Side-chain replacements in a minibinder against a phage connector protein

The target was the phage gp6-like head-tail connector protein.

Target sequence: MVVSDLTVELVADYIRADVTEETSKIINMCLQGAINYCCSYTGLEKSELDEYADMPLAVLALCAEFYDLRQFTVTTSNNVNRTTAQILDSYSKNLL

Starting minibinder sequence: SNYSLYFLFIQNLPPGVSPEEIRELRRHLDEIEARVDREERNPRRRAQIKRDVRRSRRRLDELA

A model of the two together, with the target as the first chain:
């Protein structure tokens, strides 16, 4: 599975969200935001994300974070998912 | 509370976000600012969060 295979339905299943007309718009916004963030973090183009086997996991984990934050219920006290950050660091073109 | 991911979420929003969603996100930023004014005693952290709120509002204005 690659990043371009991800759909609102696959993301909804991962984050345990119901799919309605309203939530599908929010989930799509989270998915596109997560993809944009991964591109900004790594310096990769969207089409290049499919080259990396761990990238879908990073995108899905960000979707879960963004969805929880968008619901505005509780922010966790934990940092950004460390596994996600490690994956993104390993593929980053934006080296110092 | 850690608001930094919420600000990143807003910064990375795609074009075409509905006006209704933009209004909801503005409401959340207003609540974040209110909470910070009530609860964040460190003036540097308070100022930083408020700068991030202003940046996020500008992003929402661009998307509107």
């Amino acid at each position: 599975m690659v990043v371009s295979d991800l759909t609102v339905e696959l993301v909804a299943d991962y984050i345990r969200a119901d799919v309605t007309e309203e939530t599908s718009k929010i989930i799509n916004m989270c998915l596109q935001g997560a993809i944009n963030y991964c591109c900004s973090y790594t310096g990769l183009e969207k089409s290049e994300l499919d080259e990396y086997a761990d990238m879908p996991l990073a995108v899905l984990a960000l979707c879960a974070e963004f969805y929880d934050l968008r619901q505005f219920t509780v922010t966790t006290s934990n940092n950004v998912n460390r596994t996600t950050a490690q994956i993104l660091d390993s593929y980053s073109k934006n080296l110092l | 509370s850690n608001y930094s991911l919420y600000f990143l979420f807003i910064q990375n929003l795609p074009p075409g976000v509905s006006p209704e969603e933009i209004r909801e996100l503005r409401r959340h930023l207003d609540e974040i600012e209110a909470r910070v004014d009530r609860e964040e005693r460190n003036p540097r952290r308070r100022a930083q969060i408020k700068r991030d709120v202003r940046r996020s509002r500008r992003r929402l204005d661009e998307l509107a």

All structures and effects on binding described here were computational predictions, and none was measured in a laboratory.

1. The first mutant changed binder Asn12 to Lys and Val17 to Trp. Asn12, in the first helix, had rested against target Gly33, Asn36 and Tyr37, while Val17, in the following loop, touched target Met29. The pair was predicted to be deleterious relative to the starting design, which remained the running best. No reliable binding arrangement emerged, so the added charge and the added bulk were both possible causes.

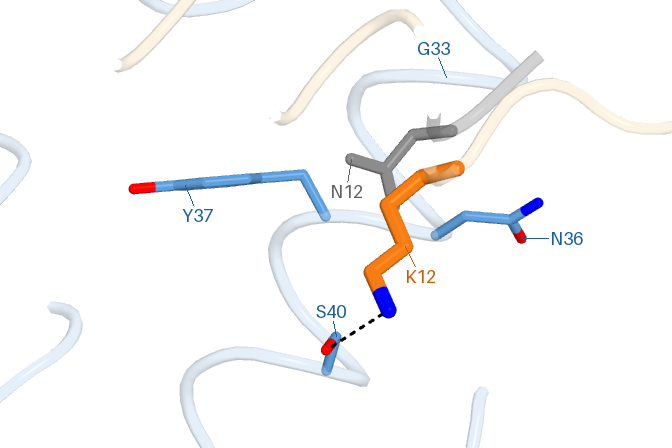
Binder Asn12 to Lys beside target Gly33, Asn36, Tyr37 and Ser40, with the old side chain gray, the new one orange and target residues blue. Only one of the repeated predictions is pictured each time, with dashes for its possible hydrogen bonds; the discussion ignores those that don't recur across predictions.

2. Binder Tyr6, which lay against target Leu69 and Phe72, was changed to Phe. The replacement was predicted to be deleterious, and the binder could not be placed with confidence. Since only the hydroxyl was removed, that group may have helped, although the contacts did not reveal how.

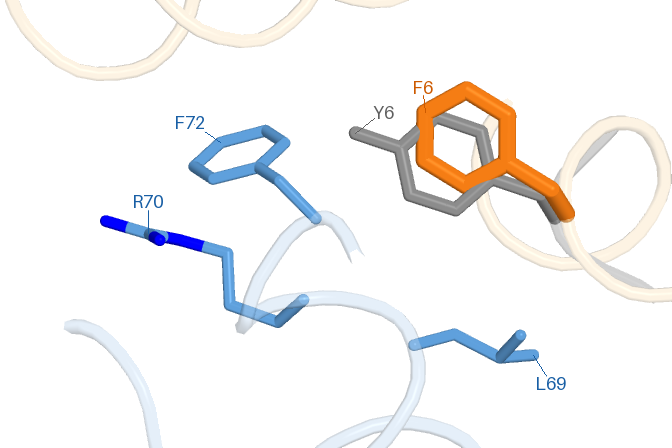
Binder Tyr6 to Phe near target Leu69, Arg70 and Phe72.

3. Binder Asn12 to Leu altered the residue facing target Gly33, Asn36 and Tyr37. This mutant was predicted to be deleterious. Its placement was uncertain, but the similar size of the two side chains suggested that polarity or shape mattered here.

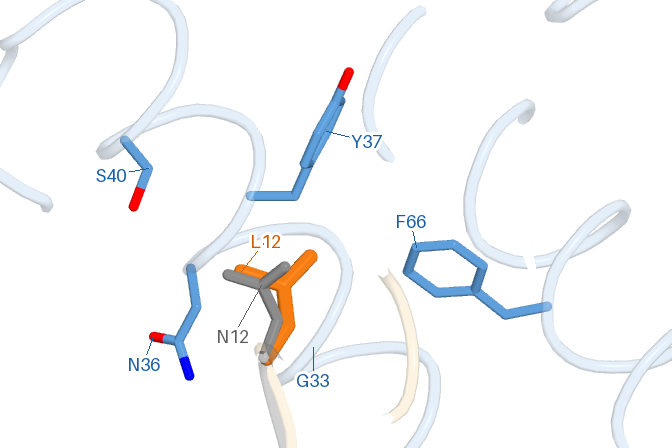
Binder Asn12 to Leu, overlaid on the earlier design's pose, near target Gly33, Asn36 and Tyr37.

4. In the binder's second helix, His28 had contacted target Arg70 and Phe72 and was replaced by Ile. A deleterious effect was predicted, with no dependable model of the complex. A branched aliphatic group may have been a poor substitute for a flat, polar ring beside these planar target side chains.

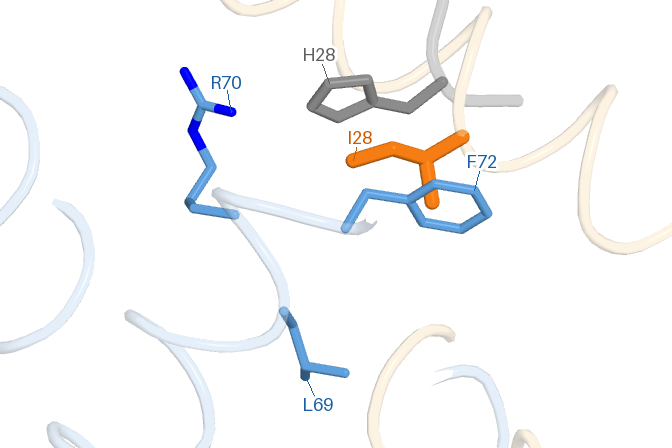
Binder His28 to Ile near target Leu69, Arg70 and Phe72.

5. This mutant combined binder Phe9 to Gln with Val17 to Leu. Phe9 had nestled among target Met29, Cys30, Phe66 and Arg70, and Val17 also met Met29. The combination was predicted to be strongly deleterious, and its binding mode was unresolved. Losing an aromatic ring from a largely nonpolar patch was a plausible cause, though inseparable from the loop replacement.

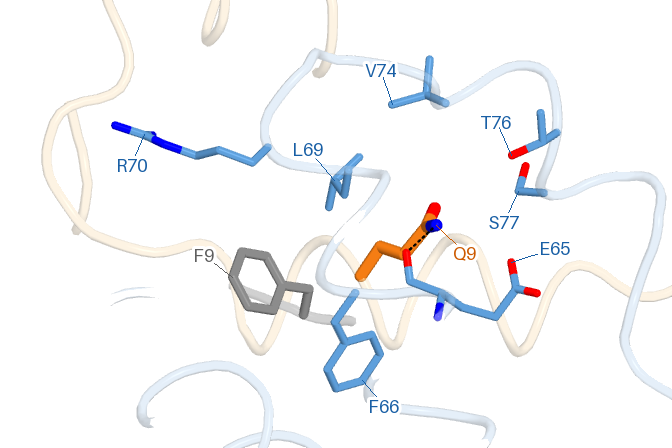
Binder Phe9 to Gln near target Glu65, Phe66, Leu69 and Arg70.

6. Binder Pro14 to Ala and Glu24 to Lys changed a loop residue touching target Gln32 and a helical residue grazing target Arg70. Together they were predicted to be deleterious. No trustworthy contacts could be assigned; a more flexible loop or a positive charge near Arg70 might have been responsible.

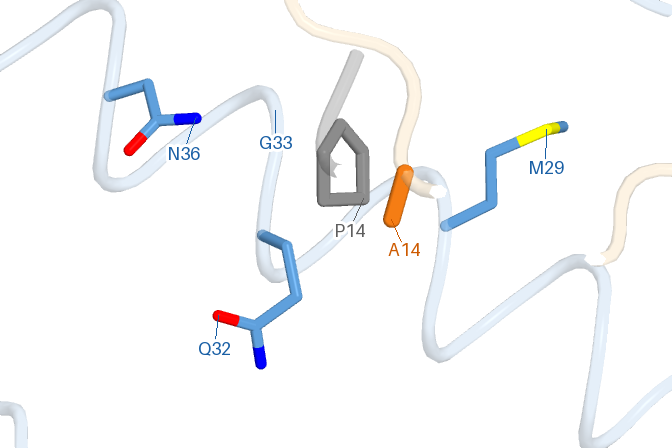
Binder Pro14 to Ala near target Met29, Gln32, Gly33 and Asn36.

7. Binder Leu8, in the first helix, had leaned on target Tyr37 and was changed to Ile. The replacement was predicted to be strongly beneficial, and the mutant became the running best. Ile8 kept the Tyr37 contact and also reached target Phe66, while binder Pro14 gained contact with target Met29. Because leucine and isoleucine are isomers, the gain probably came from shape, with branching nearer the backbone better fitting the two aromatic rings.

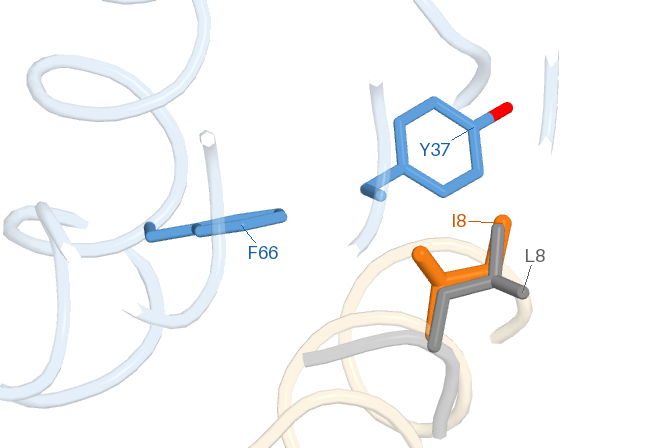
Binder Leu8 to Ile near target Tyr37 and Phe66.

8. With Ile8 retained, binder Leu5 was changed to Gly and Ile32 to Tyr. In the running best, Leu5 touched target Glu65, Phe66, Leu69 and Asn79, and Ile32 touched target Phe72. The mutant was predicted to be strongly deleterious. Gly5 only skimmed the target, Tyr32 found no stable partner, and the binder shifted. Binder Asn12 gained a hydrogen bond to the target Tyr37 backbone, and binder His28 exchanged target Arg70 for Thr73. Binder Phe9 and Glu31 lost target Met29 and Phe72, respectively. Tyrosine may have fitted poorly beside Phe72, but neither replacement was tested alone.

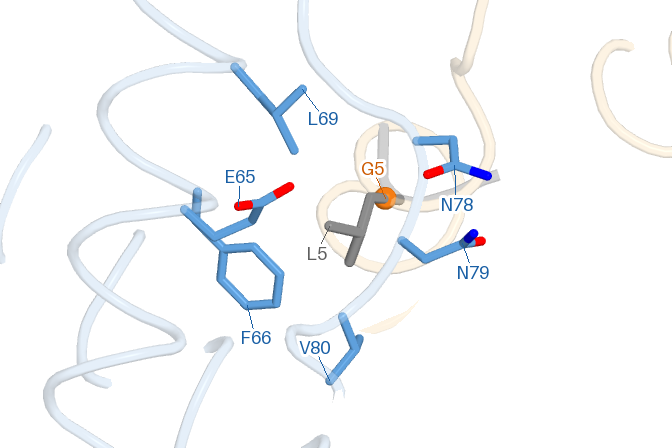
Binder Leu5 to Gly near target Glu65, Phe66, Leu69 and Asn79.

9. Binder Leu5 to Gly was next paired with Asn12 to His. Leu5 had contacted target Glu65, Phe66, Leu69 and Asn79, and Asn12 had faced target Gly33, Asn36 and Tyr37. This pair was predicted to be strongly beneficial and joined Ile8 in the running best. His12 preserved those contacts and the hydrogen bond from its own backbone to Asn36. Gly5 lightly brushed target Leu69, Ser77 and Asn78, and binder Phe9 lost target Cys30. The contacts did not readily explain the gain. Glycine may have made room for the target loop, or histidine may have offered a broader polar surface, but neither could be credited alone.

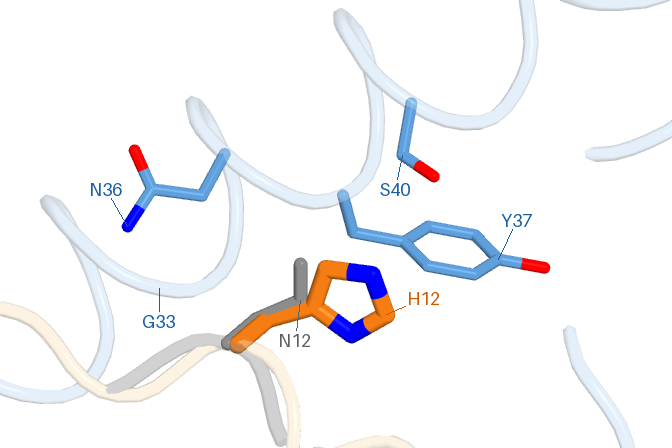
Binder Asn12 to His near target Gly33, Asn36, Tyr37 and Ser40.

10. Binder His12, seated against target Gly33, Asn36 and Tyr37, was replaced by Leu. The effect was predicted to be strongly deleterious, and the complex was poorly defined. Leucine had now fared worse than both asparagine and histidine, suggesting a preference for a planar, polar group. The hydrogen bond to Asn36 offered no direct explanation, since it used the binder's backbone.

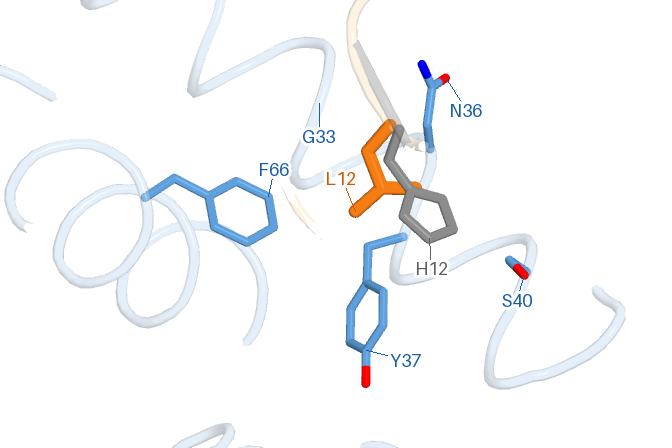
Binder His12 to Leu, overlaid on the earlier design's pose, near target Gly33, Asn36 and Tyr37.

11. Binder Phe9 to Leu accompanied His28 to Lys. Phe9 had touched target Met29, Phe66 and Arg70, and His28 had touched target Arg70 and Phe72. The mutant was predicted to be strongly deleterious. Leu9 retained only Phe66, whereas Lys28 kept both partners and added hydrogen bonds to the backbone of target Leu69 and Arg70. Binder Tyr6 and Ile32 lost Phe72, and binder Pro14 lost Met29. The new hydrogen bonds apparently could not compensate for the reduced nonpolar packing.

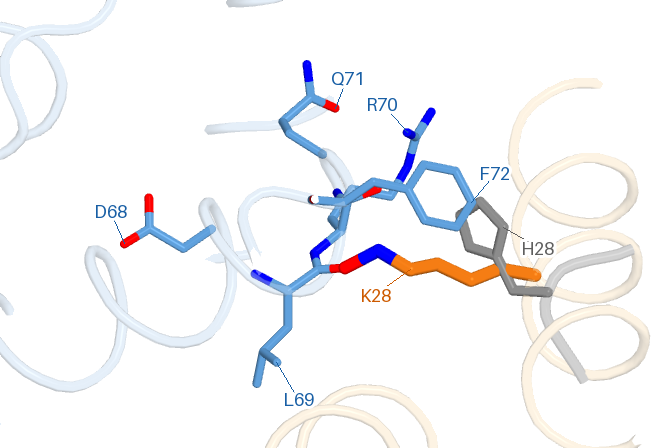
Binder His28 to Lys near target Leu69, Arg70 and Phe72.

12. Binder His12, facing target Gly33, Asn36 and Tyr37, reverted to Asn, while binder His28, beside target Arg70 and Phe72, became Gly. A strongly deleterious effect was predicted. Asn12 held the same contacts, but Gly28 scarcely reached Phe72. Binder Tyr6 lost target Leu69, and binder Phe9 regained target Cys30. Glycine probably cost packing and helix stability, although the reversion may also have contributed.

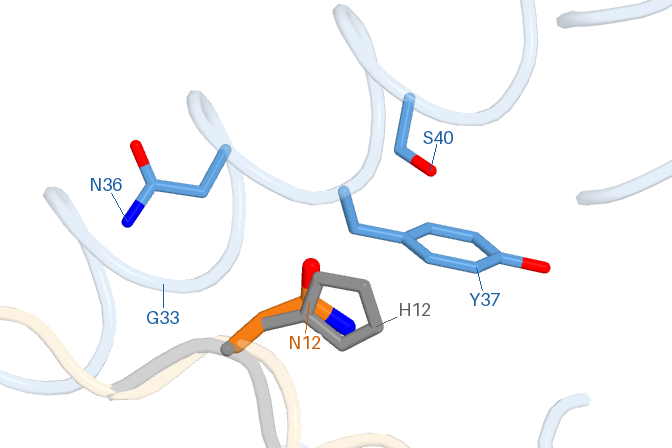
Binder His12 to Asn near target Gly33, Asn36, Tyr37 and Ser40.

13. This mutant carried binder Glu21 to Arg and Glu31 to Val. Glu21 had touched target Met29 and formed a salt bridge with target Arg70, while Glu31 lay against target Phe72. The replacements were predicted to be strongly deleterious and gave no credible docked structure. Exchanging a salt bridge for two neighbouring positive charges was a likely cause, with the valine's share unknown.

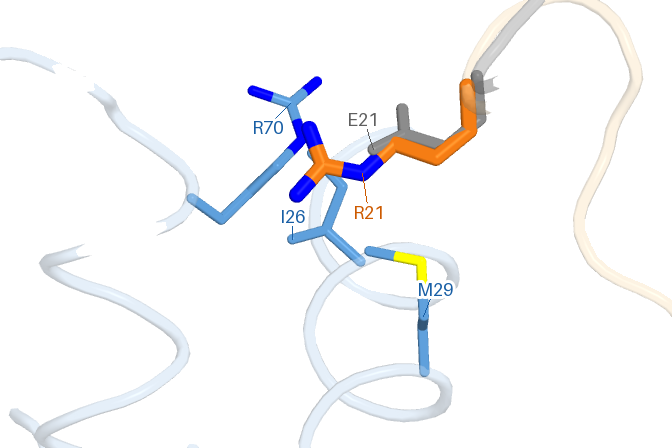
Binder Glu21 to Arg, overlaid on the earlier design's pose, near target Ile26, Met29 and Arg70.

14. Binder His28, the neighbour of target Arg70 and Phe72, was changed to Asp. This single replacement was predicted to be strongly deleterious, leaving the binder's position uncertain. Although aspartate could in principle attract Arg70, its short, charged side chain probably could not reproduce the ring's packing against Phe72.

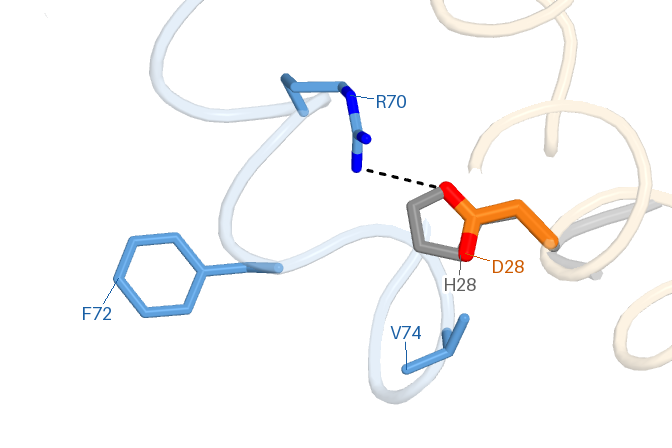
Binder His28 to Asp near target Arg70, Phe72 and Val74.

15. Binder Tyr6 to Ile was combined with Glu21 to Trp. Tyr6 had contacted target Leu69 and Phe72, and Glu21 had contacted target Met29 and Arg70. The pair was predicted to be strongly deleterious. New contacts could not be established, but the mutant lacked both the tyrosine ring and the acid of the salt bridge, and either loss could have mattered.

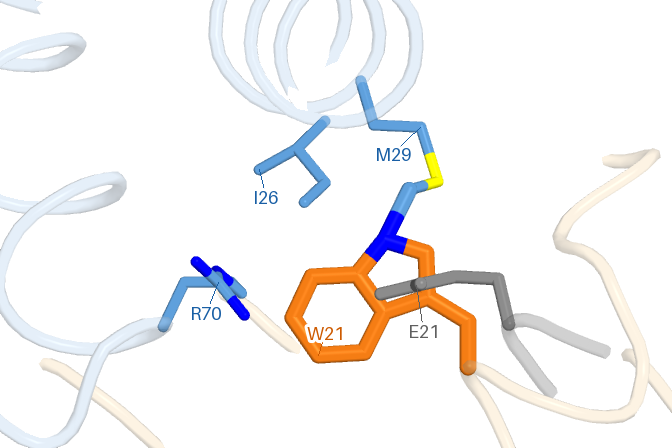
Binder Glu21 to Trp near target Ile26, Met29 and Arg70.

16. Binder Glu24, in only marginal contact with target Arg70, was replaced by Asn. The change was predicted to be deleterious. Asn24 remained similarly peripheral, yet binder Glu21 and His28 both lost their packing against Arg70. The negative charge of Glu24 may therefore have helped position the arginine for its other partners.

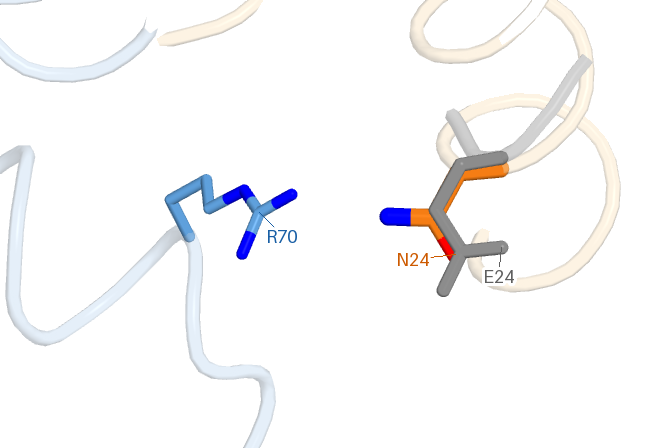
Binder Glu24 to Asn near target Arg70.

17. Binder Ile8 and Leu13 were both changed to Phe. The former had met target Tyr37 and Phe66, and the latter target Met29. This mutant was predicted to be strongly deleterious, with no well-defined binding mode. Both sites stayed hydrophobic, so one or both rings may have been too large for the available space.

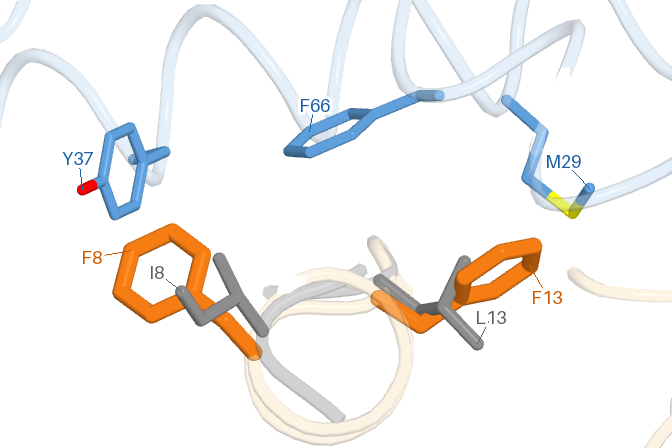
Binder Ile8 to Phe and Leu13 to Phe, overlaid on the earlier design's pose, near target Met29, Tyr37 and Phe66.

18. Binder Gly5 to Val came with Ile32 to Met. Gly5 had grazed target Leu69, Ser77 and Asn78, and Ile32 had rested on target Phe72. The combination was predicted to be strongly deleterious. Val5 engaged target Phe66, Leu69 and Asn79, but Met32 made no persistent contact. Binder Tyr6 and Arg35 lost Phe72, and binder His28 lost target Arg70. Added bulk at position 5, the loss of Ile32, or both may have loosened the packing around Phe72.

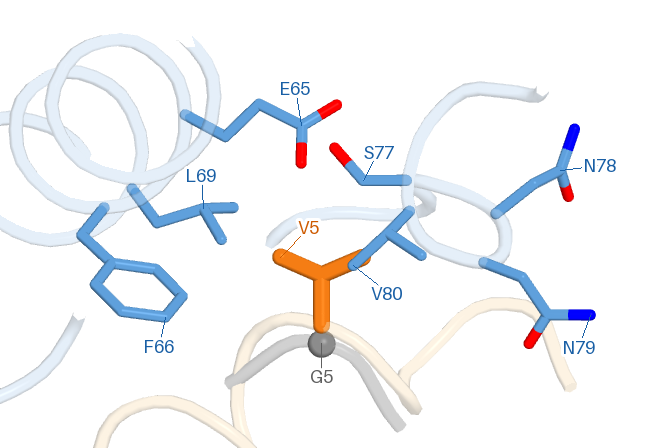
Binder Gly5 to Val near target Phe66, Leu69 and Asn79.

The best design overall was mutant 9, which carried binder Leu5 to Gly, Leu8 to Ile and Asn12 to His. Together these replacements were predicted to be strongly beneficial relative to the start, and the interface was modelled with confidence.

Final minibinder sequence: SNYSGYFIFIQHLPPGVSPEEIRELRRHLDEIEARVDREERNPRRRAQIKRDVRRSRRRLDELA

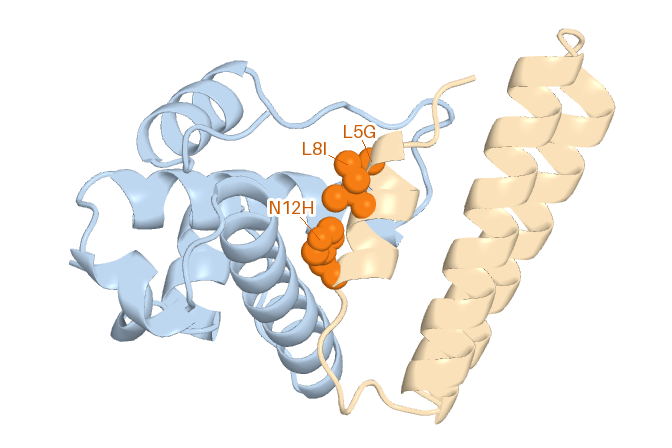
The whole final complex, with the target pale blue, the binder pale orange and the side chains that differ from the start as orange spheres.

In the binder's first helix, the predictions favored Tyr6 against target Leu69 and Phe72, the branched Ile8 against target Tyr37 and Phe66, and the aromatic Phe9 against target Met29, Phe66 and Arg70. They also favored the polar His12 beside target Gly33, Asn36 and Tyr37 together with a minimal Gly5, a benefit seen only for the pair. Binder Asn2 added a hydrogen bond between its backbone and that of target Ser77, and the nonpolar binder loop residues Leu13, Pro14 and Val17 covered target Met29.

In the second helix, the predictions favored acids at binder positions 21 and 24 near target Arg70, with His28 spanning Arg70 and target Phe72, and binder Glu31, Ile32 and Arg35 gathered around that ring. Single replacements argued against Phe at binder position 6, Leu at 12, Asn at 24, and Ile or Asp at 28. Paired replacements argued more tentatively against removing the ring at 9, reversing the charge at 21, replacing Ile32, or enlarging positions 8, 13 and 17.